Minibinder design against a Microgenomates methyltransferase DNA-binding domain protein

The target is a protein from the Microgenomates group that contains a methylated-DNA-[protein]-cysteine S-methyltransferase DNA-binding domain. The sequence used here may cover only one domain of it.

Target sequence: MLFQKIYNIVRFIPEGKVLTYKAIASHLGLKDIRLIGYALHGNPDTDNIPCHRVVKSDGSLAKGFAYGGPGIQKQLLQQENVNFDHEGKINLLKYLWEIPKEQSS

The starting design is a helical minibinder of 78 residues: QRDLSEAEEIIEEVLEASGNSPVAMFNLFRYIAEAGDFLLLEFLYRAFERVARERGGEQREHFERAKRLYEEVMRRLQ

In silico complex, binder last:
């Protein structure tokens, strides 16, 4: 099921790193990036699926972060030593995680 | 018997995986409302209302929060 493919990617984002909704959608061949947000905001298992590590492509946080909004997401990321600039954005050059790939066929 | 959109399919999959958790349904409802996808919001609203009617209790409490948000969103569209 598609949501499981999304969660399997998110599960492996390392502490102190982030991924973008767009990168997940691109990895799965999805045209509609909103599907990633829909799957993550319905997440029943936040202890094992670190959805707080998924951010927007400009490094900003989504308004609708589950479990308390962007303030909680920011706090969780700061506890993982992810820094925010004065505009509230994350430097993706420093913190973006690259999804591991098997060799292309 | 109409075909579901990709978004409607993933909504159903996620909700089914959570056992229609009232927290999960409300979090998703709020996110869709903020995204402005009002057709999808109505789809989830109907599912939430049905489950709340069937279960009562905590499900109904979360649905009442969703209903107030839905009414606010619809009012702003006028």
């Amino acid at each position: 099921m598609l949501f499981q493919k999304i969660y399997n990617i998110v599960r492996f984002i390392p502490e102190g790193k982030v991924l973008t909704y767009k990168a997940i959608a691109s990895h799965l061949g999805l045209k509609d990036i909103r599907l990633i947000g829909y799957a993550l905001h319905g997440n029943p298992d936040t202890d094992n699926i670190p959805c707080h590590r998924v951010v927007k492509s400009d490094g900003s946080l989504a308004k609708g972060f589950a479990y308390g909004g962007p303030g909680i997401q920011k706090q969780l990321l700061q506890q993982e030593n992810v820094n925010f600039d004065h505009e509230g954005k994350i430097n993706l050059l420093k913190y973006l995680w690259e999804i591991p790939k098997e060799q292309s066929s | 018997q109409r075909d579901l959109s990709e978004a409607e399919e993933i909504i159903e999959e996620v909700l089914e995986a959570s056992g229609n958790s009232p927290v999960a349904m409300f979090n998703l409802f709020r996110y869709i409302a903020e995204a402005g996808d009002f057709l999808l919001l109505e789809f989830l609203y109907r599912a939430f209302e049905r489950v709340a009617r069937e279960r009562g209790g905590e499900q109904r409490e979360h649905f009442e929060r969703a209903k107030r948000l839905y009414e606010e969103v619809m009012r702003r569209l006028q």

The site on the target comprises the helical residues L2, F3, Y7, R34, L35, G37, Y38, H41 and G42, together with the loop residues M1, D32, N43, P44, G64, A66 and Y67. It offers aromatic and aliphatic side chains, glycines that leave the backbone accessible, and charges at D32 and R34. All structures and binding effects described here are computational predictions, not experimental findings.

Each candidate is made from the parent sequence, meaning the best design up to that point, and is compared with it. Mutations always refer to the binder.

1. The first candidate is V14A/Y31T. Binder V14, in helix 1, rests against target F3, A39 and G42, while Y31, in helix 2, lies across target G37, Y38, H41 and G64. Think of this pair as a large predicted downgrade to binding. No reliable complex emerges, and the parent is kept. Both replacements are smaller and probably leave gaps, although their separate effects are unknown.

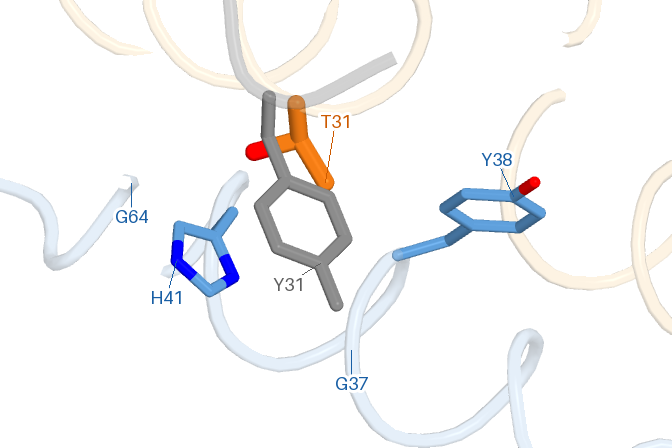
Y31T is laid onto the parent's pose near target G37, Y38, H41 and G64, with the old side chain gray, the new one orange and target residues blue, as in all close-ups. Here and below, any dashes link polar atoms that lie close in one sampled model; the description keeps to bonds found in a majority of the models.

2. E6A/Y31Q changes binder E6, which touches target L35 from helix 1, and the tyrosine beside target Y38 and H41. The variant shows greatly reduced binding in the prediction, and its placement is uncertain. Glutamine can form hydrogen bonds but lacks a broad aromatic face, and alanine may fall short of L35. Either could contribute.

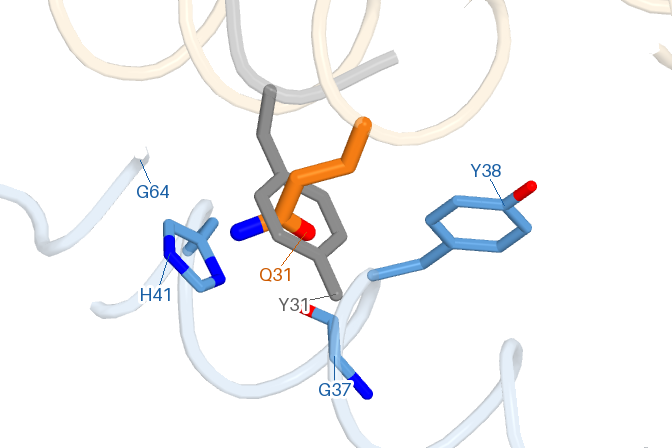
Y31Q is overlaid on the parent's pose with target G37, Y38, H41 and G64.

3. E6D/V23L shortens the same glutamate next to target L35 and enlarges V23, a helix 2 residue with no consistent target contact. This variant is predicted to engage the target far less strongly than the parent does, with no dependable binding geometry. Aspartate keeps the charge but has less reach and favors helices less, while leucine might disturb the binder's own packing. The contacts do not settle the cause.

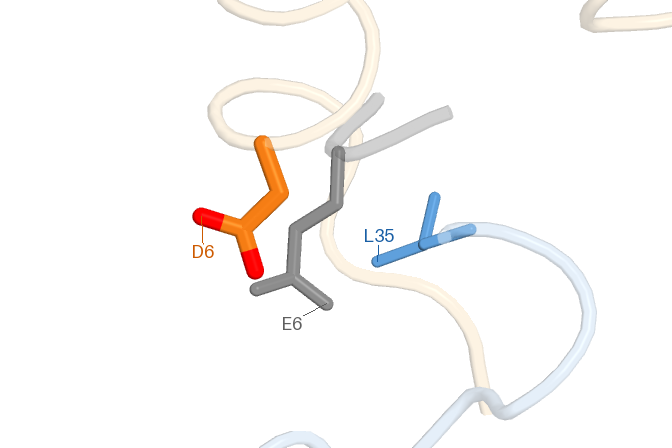
E6D is shown beside target L35.

4. Y31D/E34L alters helix 2, where Y31 covers the target surface around G37 and H41, and E34 only grazes target K63 and G64. The computed binding outcome, relative to the parent, is a large loss. The binder cannot be placed with confidence. Aspartate would bring a charge to a largely uncharged patch, and leucine gives up any attraction to K63.

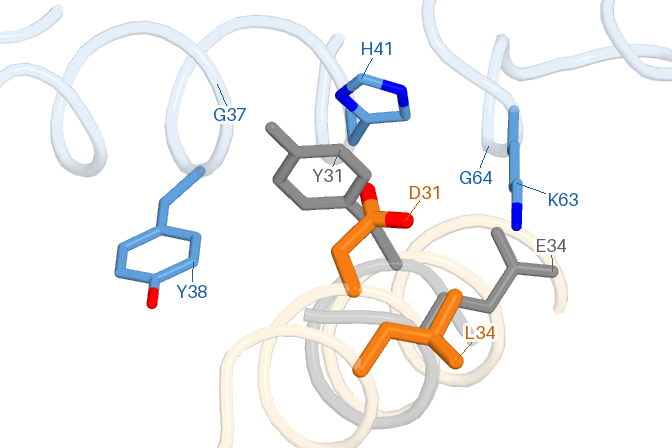
Y31D and E34L are laid onto the parent's pose near target G37, Y38, H41, K63 and G64.

5. L28A/Y31L changes neighbors on one face of helix 2, both of which contact target Y38 and H41. Think of the combination as a severe downgrade to modelled binding. It yields no trustworthy pose. Leucine preserves hydrophobicity at position 31 but not the flat ring, and the simultaneous trimming of L28 prevents assigning the loss to either mutation.

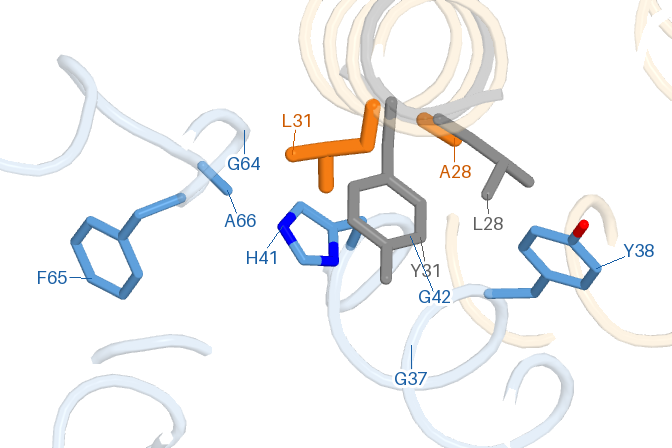
Y31L and L28A are overlaid on the parent's pose among target residues including G37, Y38, H41 and G42.

6. In A17L/N27D, the original A17 in helix 1 sits against target F3, and N27 in helix 2 lightly brushes target H41 and Y67. The variant shows sharply reduced predicted binding, without a well-defined complex. Leucine may be too bulky beside F3, or aspartate may be costly to shield from water at the interface edge.

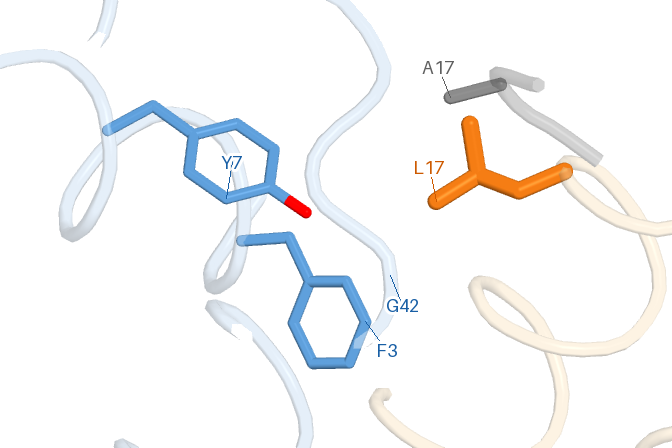
A17L is shown with target F3, Y7 and G42.

7. Y31A alone removes the ring that meets target G37, Y38, H41 and G64. The variant is expected to engage the target much less strongly than the parent, and no reliable pose is found. This single mutation isolates the importance of Y31. A large flat side chain probably suits the shallow surface around the target glycines, which would also fit the results with threonine, glutamine, aspartate and leucine.

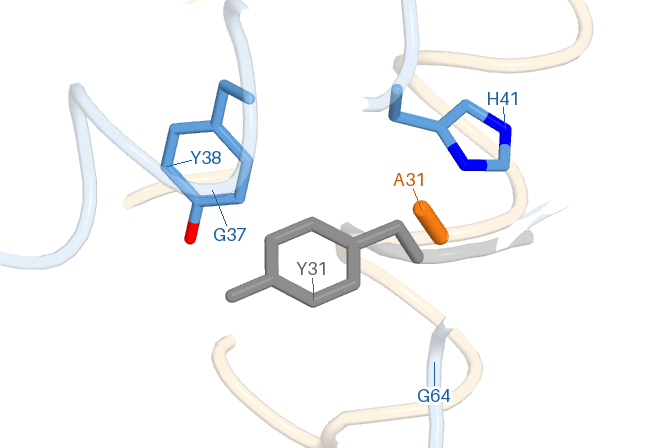
Y31A is shown against target G37, Y38, H41 and G64.

8. L28Q/L40R replaces binder leucines in helices 2 and 3. Both contact target Y38, and L28 also reaches H41. The predicted binding outcome against the parent is a loss. Although the drop is milder than the preceding ones, the pose is again uncertain. Polar and charged groups probably make a poor substitute for the nonpolar surroundings of the Y38 ring.

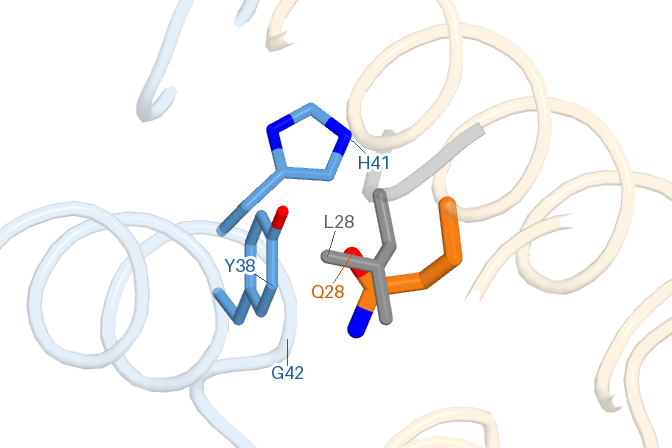
L28Q is shown near target Y38, H41 and G42.

9. N27K changes only the asparagine that skims target H41 and Y67. Think of it as a major downgrade to computed binding. No convincing complex forms, so the starting design remains the parent. The slight original contacts do little to explain this, though a long, positively charged side chain may be hard to accommodate here.

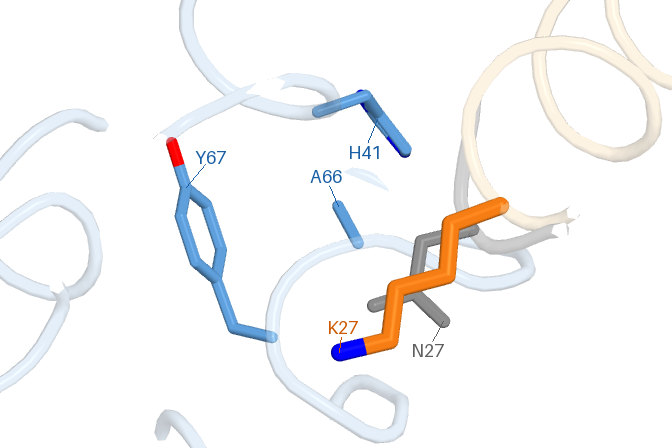
N27K is shown with target H41, A66 and Y67.

10. E13A truncates a helix 1 glutamate that lies against target M1 and F3. The variant shows improved predicted binding and becomes the parent sequence. A13 retains the F3 contact, and the pose shifts. Binder R2 gains a salt bridge to target D32, although it also approaches the like-charged R34, and binder S18 forms a hydrogen bond to the target G42 backbone. Contacts from binder E6, A7 and I10 to target L35, Y38 and L2, respectively, disappear. The benefit seems to come from reseating the binder more than from alanine's own contact.

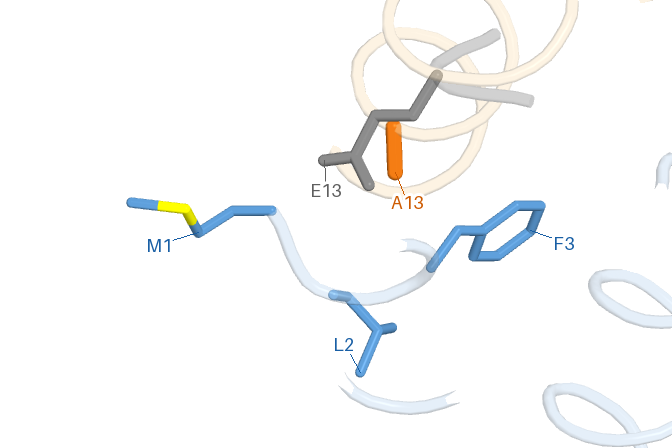
E13A is shown beside target M1, L2 and F3.

11. L28A/A35M shrinks the leucine that meets target Y38 and H41, and lengthens A35, a helix 2 residue that scarcely reaches Y38. The variant is modelled to engage the target more strongly than the parent, and both mutations are carried forward. A28 makes only glancing contact with Y38, H41 and G42, whereas M35 lies against target R34 and Y38. Binder A17 also gains contact with target Y7, and S18 with G42. Flexible methionine plausibly fills space beside Y38 while alanine lets the helices settle closer, but neither mutation is tested alone.

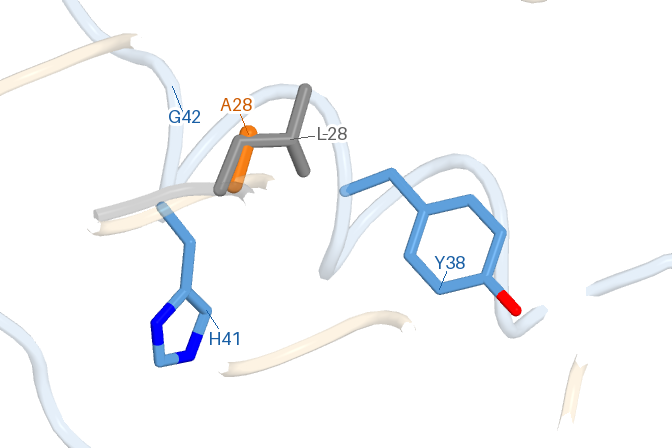
L28A is shown facing target Y38, H41 and G42.

12. E16Q/A28V neutralizes a helix 1 residue in marginal contact with target M1 and enlarges the alanine near target Y38, H41 and G42. Measured against the parent, the predicted binding outcome is a heavy loss. The complex is poorly defined. Branched valine may crowd the target in the current arrangement, though E16Q could also contribute.

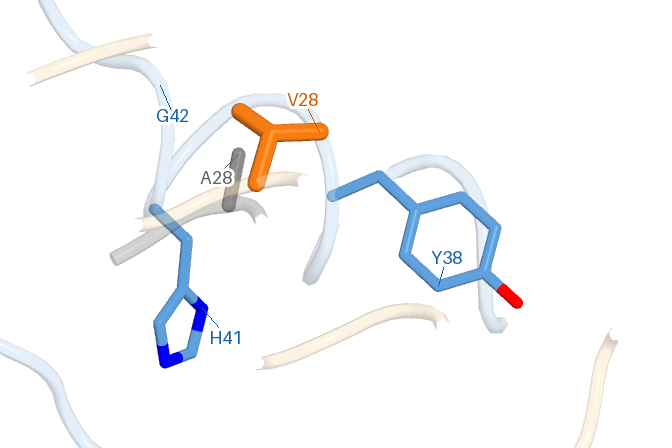
A28V is shown near target Y38, H41 and G42.

13. I10V/N27S shortens I10, which touches target L35 from helix 1, and N27, at the fringe of target H41. Think of this pair as a large downgrade to predicted binding. V10 still meets L35 and S27 gains a hydrogen bond to H41, but the pose shifts. Binder A17 loses target F3 and Y7. Binder D37 moves against target R34 and near the like-charged D32, while E6 moves away from D32. The weakened helix 1 packing and the new repulsion apparently outweigh the gains.

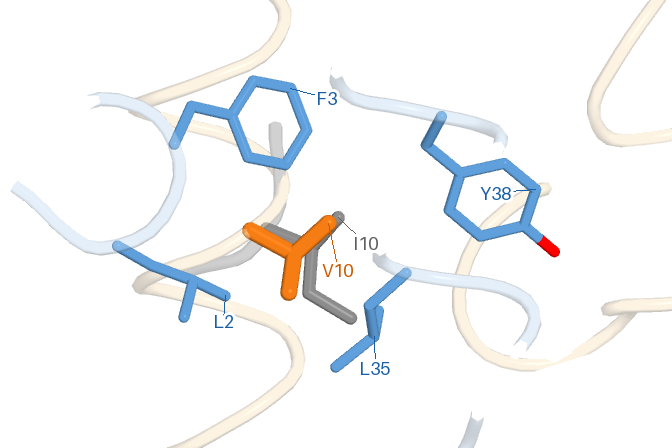
I10V is shown with target L2, F3, L35 and Y38.

14. A28I alone adds bulk where alanine lightly touches target Y38, H41 and G42. The variant shows much weaker computed binding and has no reliable pose. Leucine occupied this position in earlier parents, so the restriction may depend on context. With the binder reseated and M35 present, there seems to be little room for more than a methyl group.

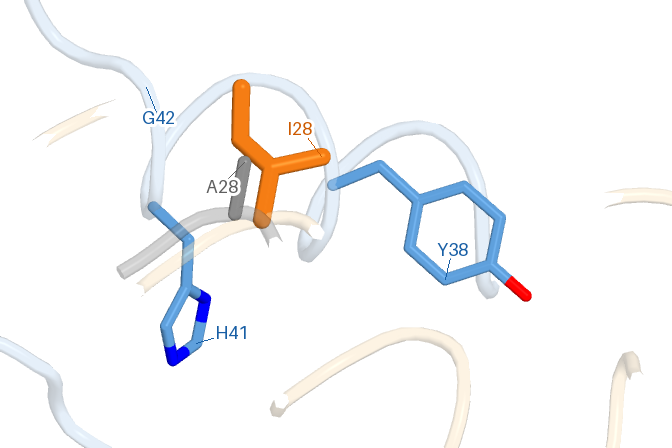
A28I is shown against target Y38, H41 and G42.

15. R2Q/A28M replaces that same alanine along with R2, a loop residue that pairs with target D32 and lies close to R34. The variant is predicted to engage the target far less strongly than the parent, and its placement is unresolved. Glutamine removes the salt bridge as well as the repulsion. The result also fits crowding at position 28, even by an unbranched side chain, but cannot separate these causes.

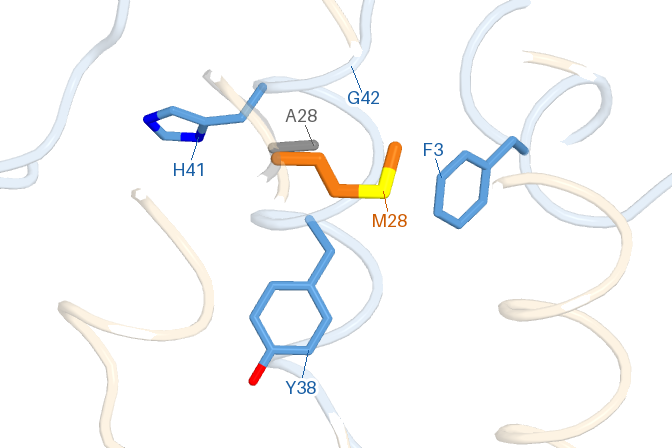
A28M is shown among target F3, Y38, H41 and G42.

16. R2F/D37G removes charged residues from the binder's loops. R2 pairs with target D32, while D37 forms a salt bridge to target R34 and both hydrogen-bonds to and rests against Y38. The modelled binding outcome relative to the parent is a large loss. No dependable complex results. Neither replacement can form a salt bridge, and glycine may also loosen the loop between helices 2 and 3.

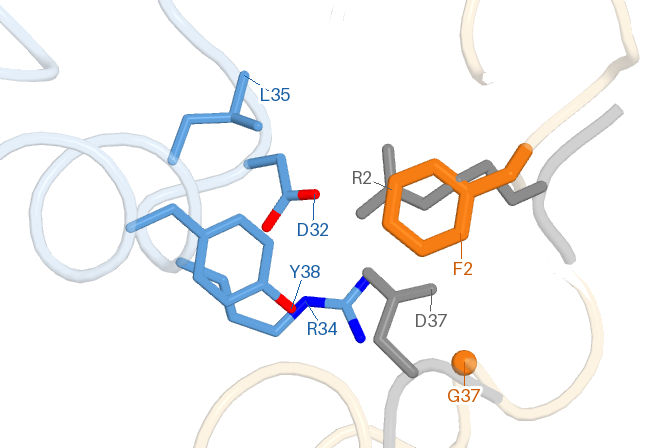
R2F and D37G are laid onto the parent's pose near target D32, R34, L35 and Y38.

17. A13E/S21H restores glutamate where alanine touches target F3, and changes S21, a loop residue without a persistent target contact. Think of the pair as a predicted upgrade to binding. It becomes the parent sequence. E13 now lies along target M1, L2 and F3 and forms hydrogen bonds to the backbone of L2 and F3, while H21 rests against target P44. Removing E13 helped earlier, so its value may depend on the pose, which now lets it cap the start of a target helix. The histidine–proline contact could equally account for the gain.

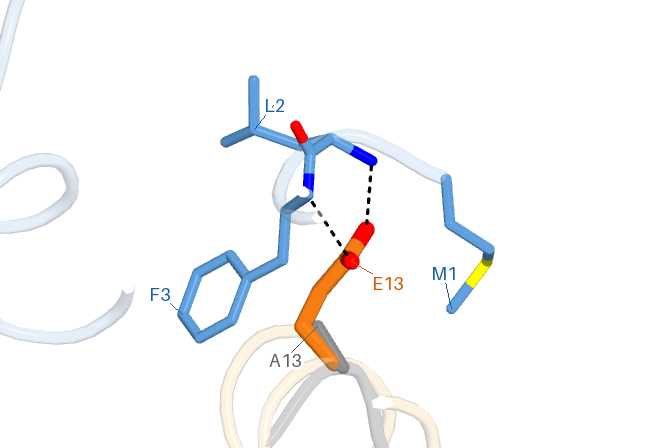
A13E is shown with target M1, L2 and F3.

18. V14I/E54R enlarges the valine against target F3 and reverses the charge of E54, a helix 3 residue with no regular target contact. The variant shows essentially unchanged predicted binding, and the parent is retained. I14 keeps the F3 contact, and R54 stays clear of the target. The extra carbon appears to be tolerated without adding useful packing.

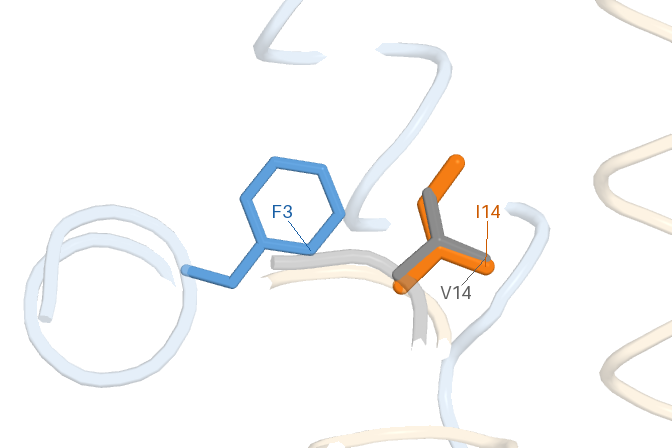
V14I is shown beside target F3.

The best design overall is candidate 17. It differs from the start by S21H/L28A/A35M, since position 13 has returned to glutamate. Its predicted binding is far better than that of the starting design, and its interface is modelled with confidence.

Final sequence: QRDLSEAEEIIEEVLEASGNHPVAMFNAFRYIAEMGDFLLLEFLYRAFERVARERGGEQREHFERAKRLYEEVMRRLQ

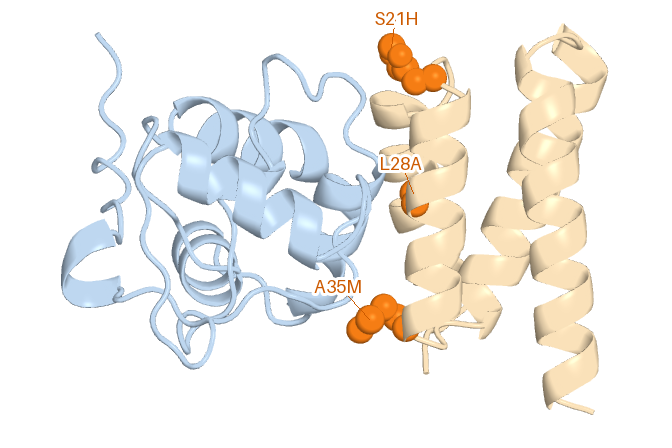
The whole final complex shows the target in pale blue and the binder in pale orange, with side chains that differ from the start as orange spheres.

The predictions favor a binder that surrounds target Y38. Tyrosine at binder position 31 covers G37, Y38 and H41, supported by nonpolar I32, M35 and L40. Aspartate at position 37 links target R34 and Y38, and arginine at position 2 pairs with D32. Along helix 1, the favored arrangement has isoleucine at 10 against target L35, valine or isoleucine at 14 against F3, and alanine at 17 against Y7. Glutamate at 13 and serine at 18 reach the target backbone, and histidine at 21 meets P44, although its individual contribution is unresolved.

The clearest changes to avoid are removing the Y31 ring, placing lysine at 27, and enlarging A28 in the design that carries M35. With less certainty, because they occur only in combinations, the predictions also disfavor polar replacements for the leucines around target Y38, shorter side chains at 10 and 14, and loss of the salt bridges.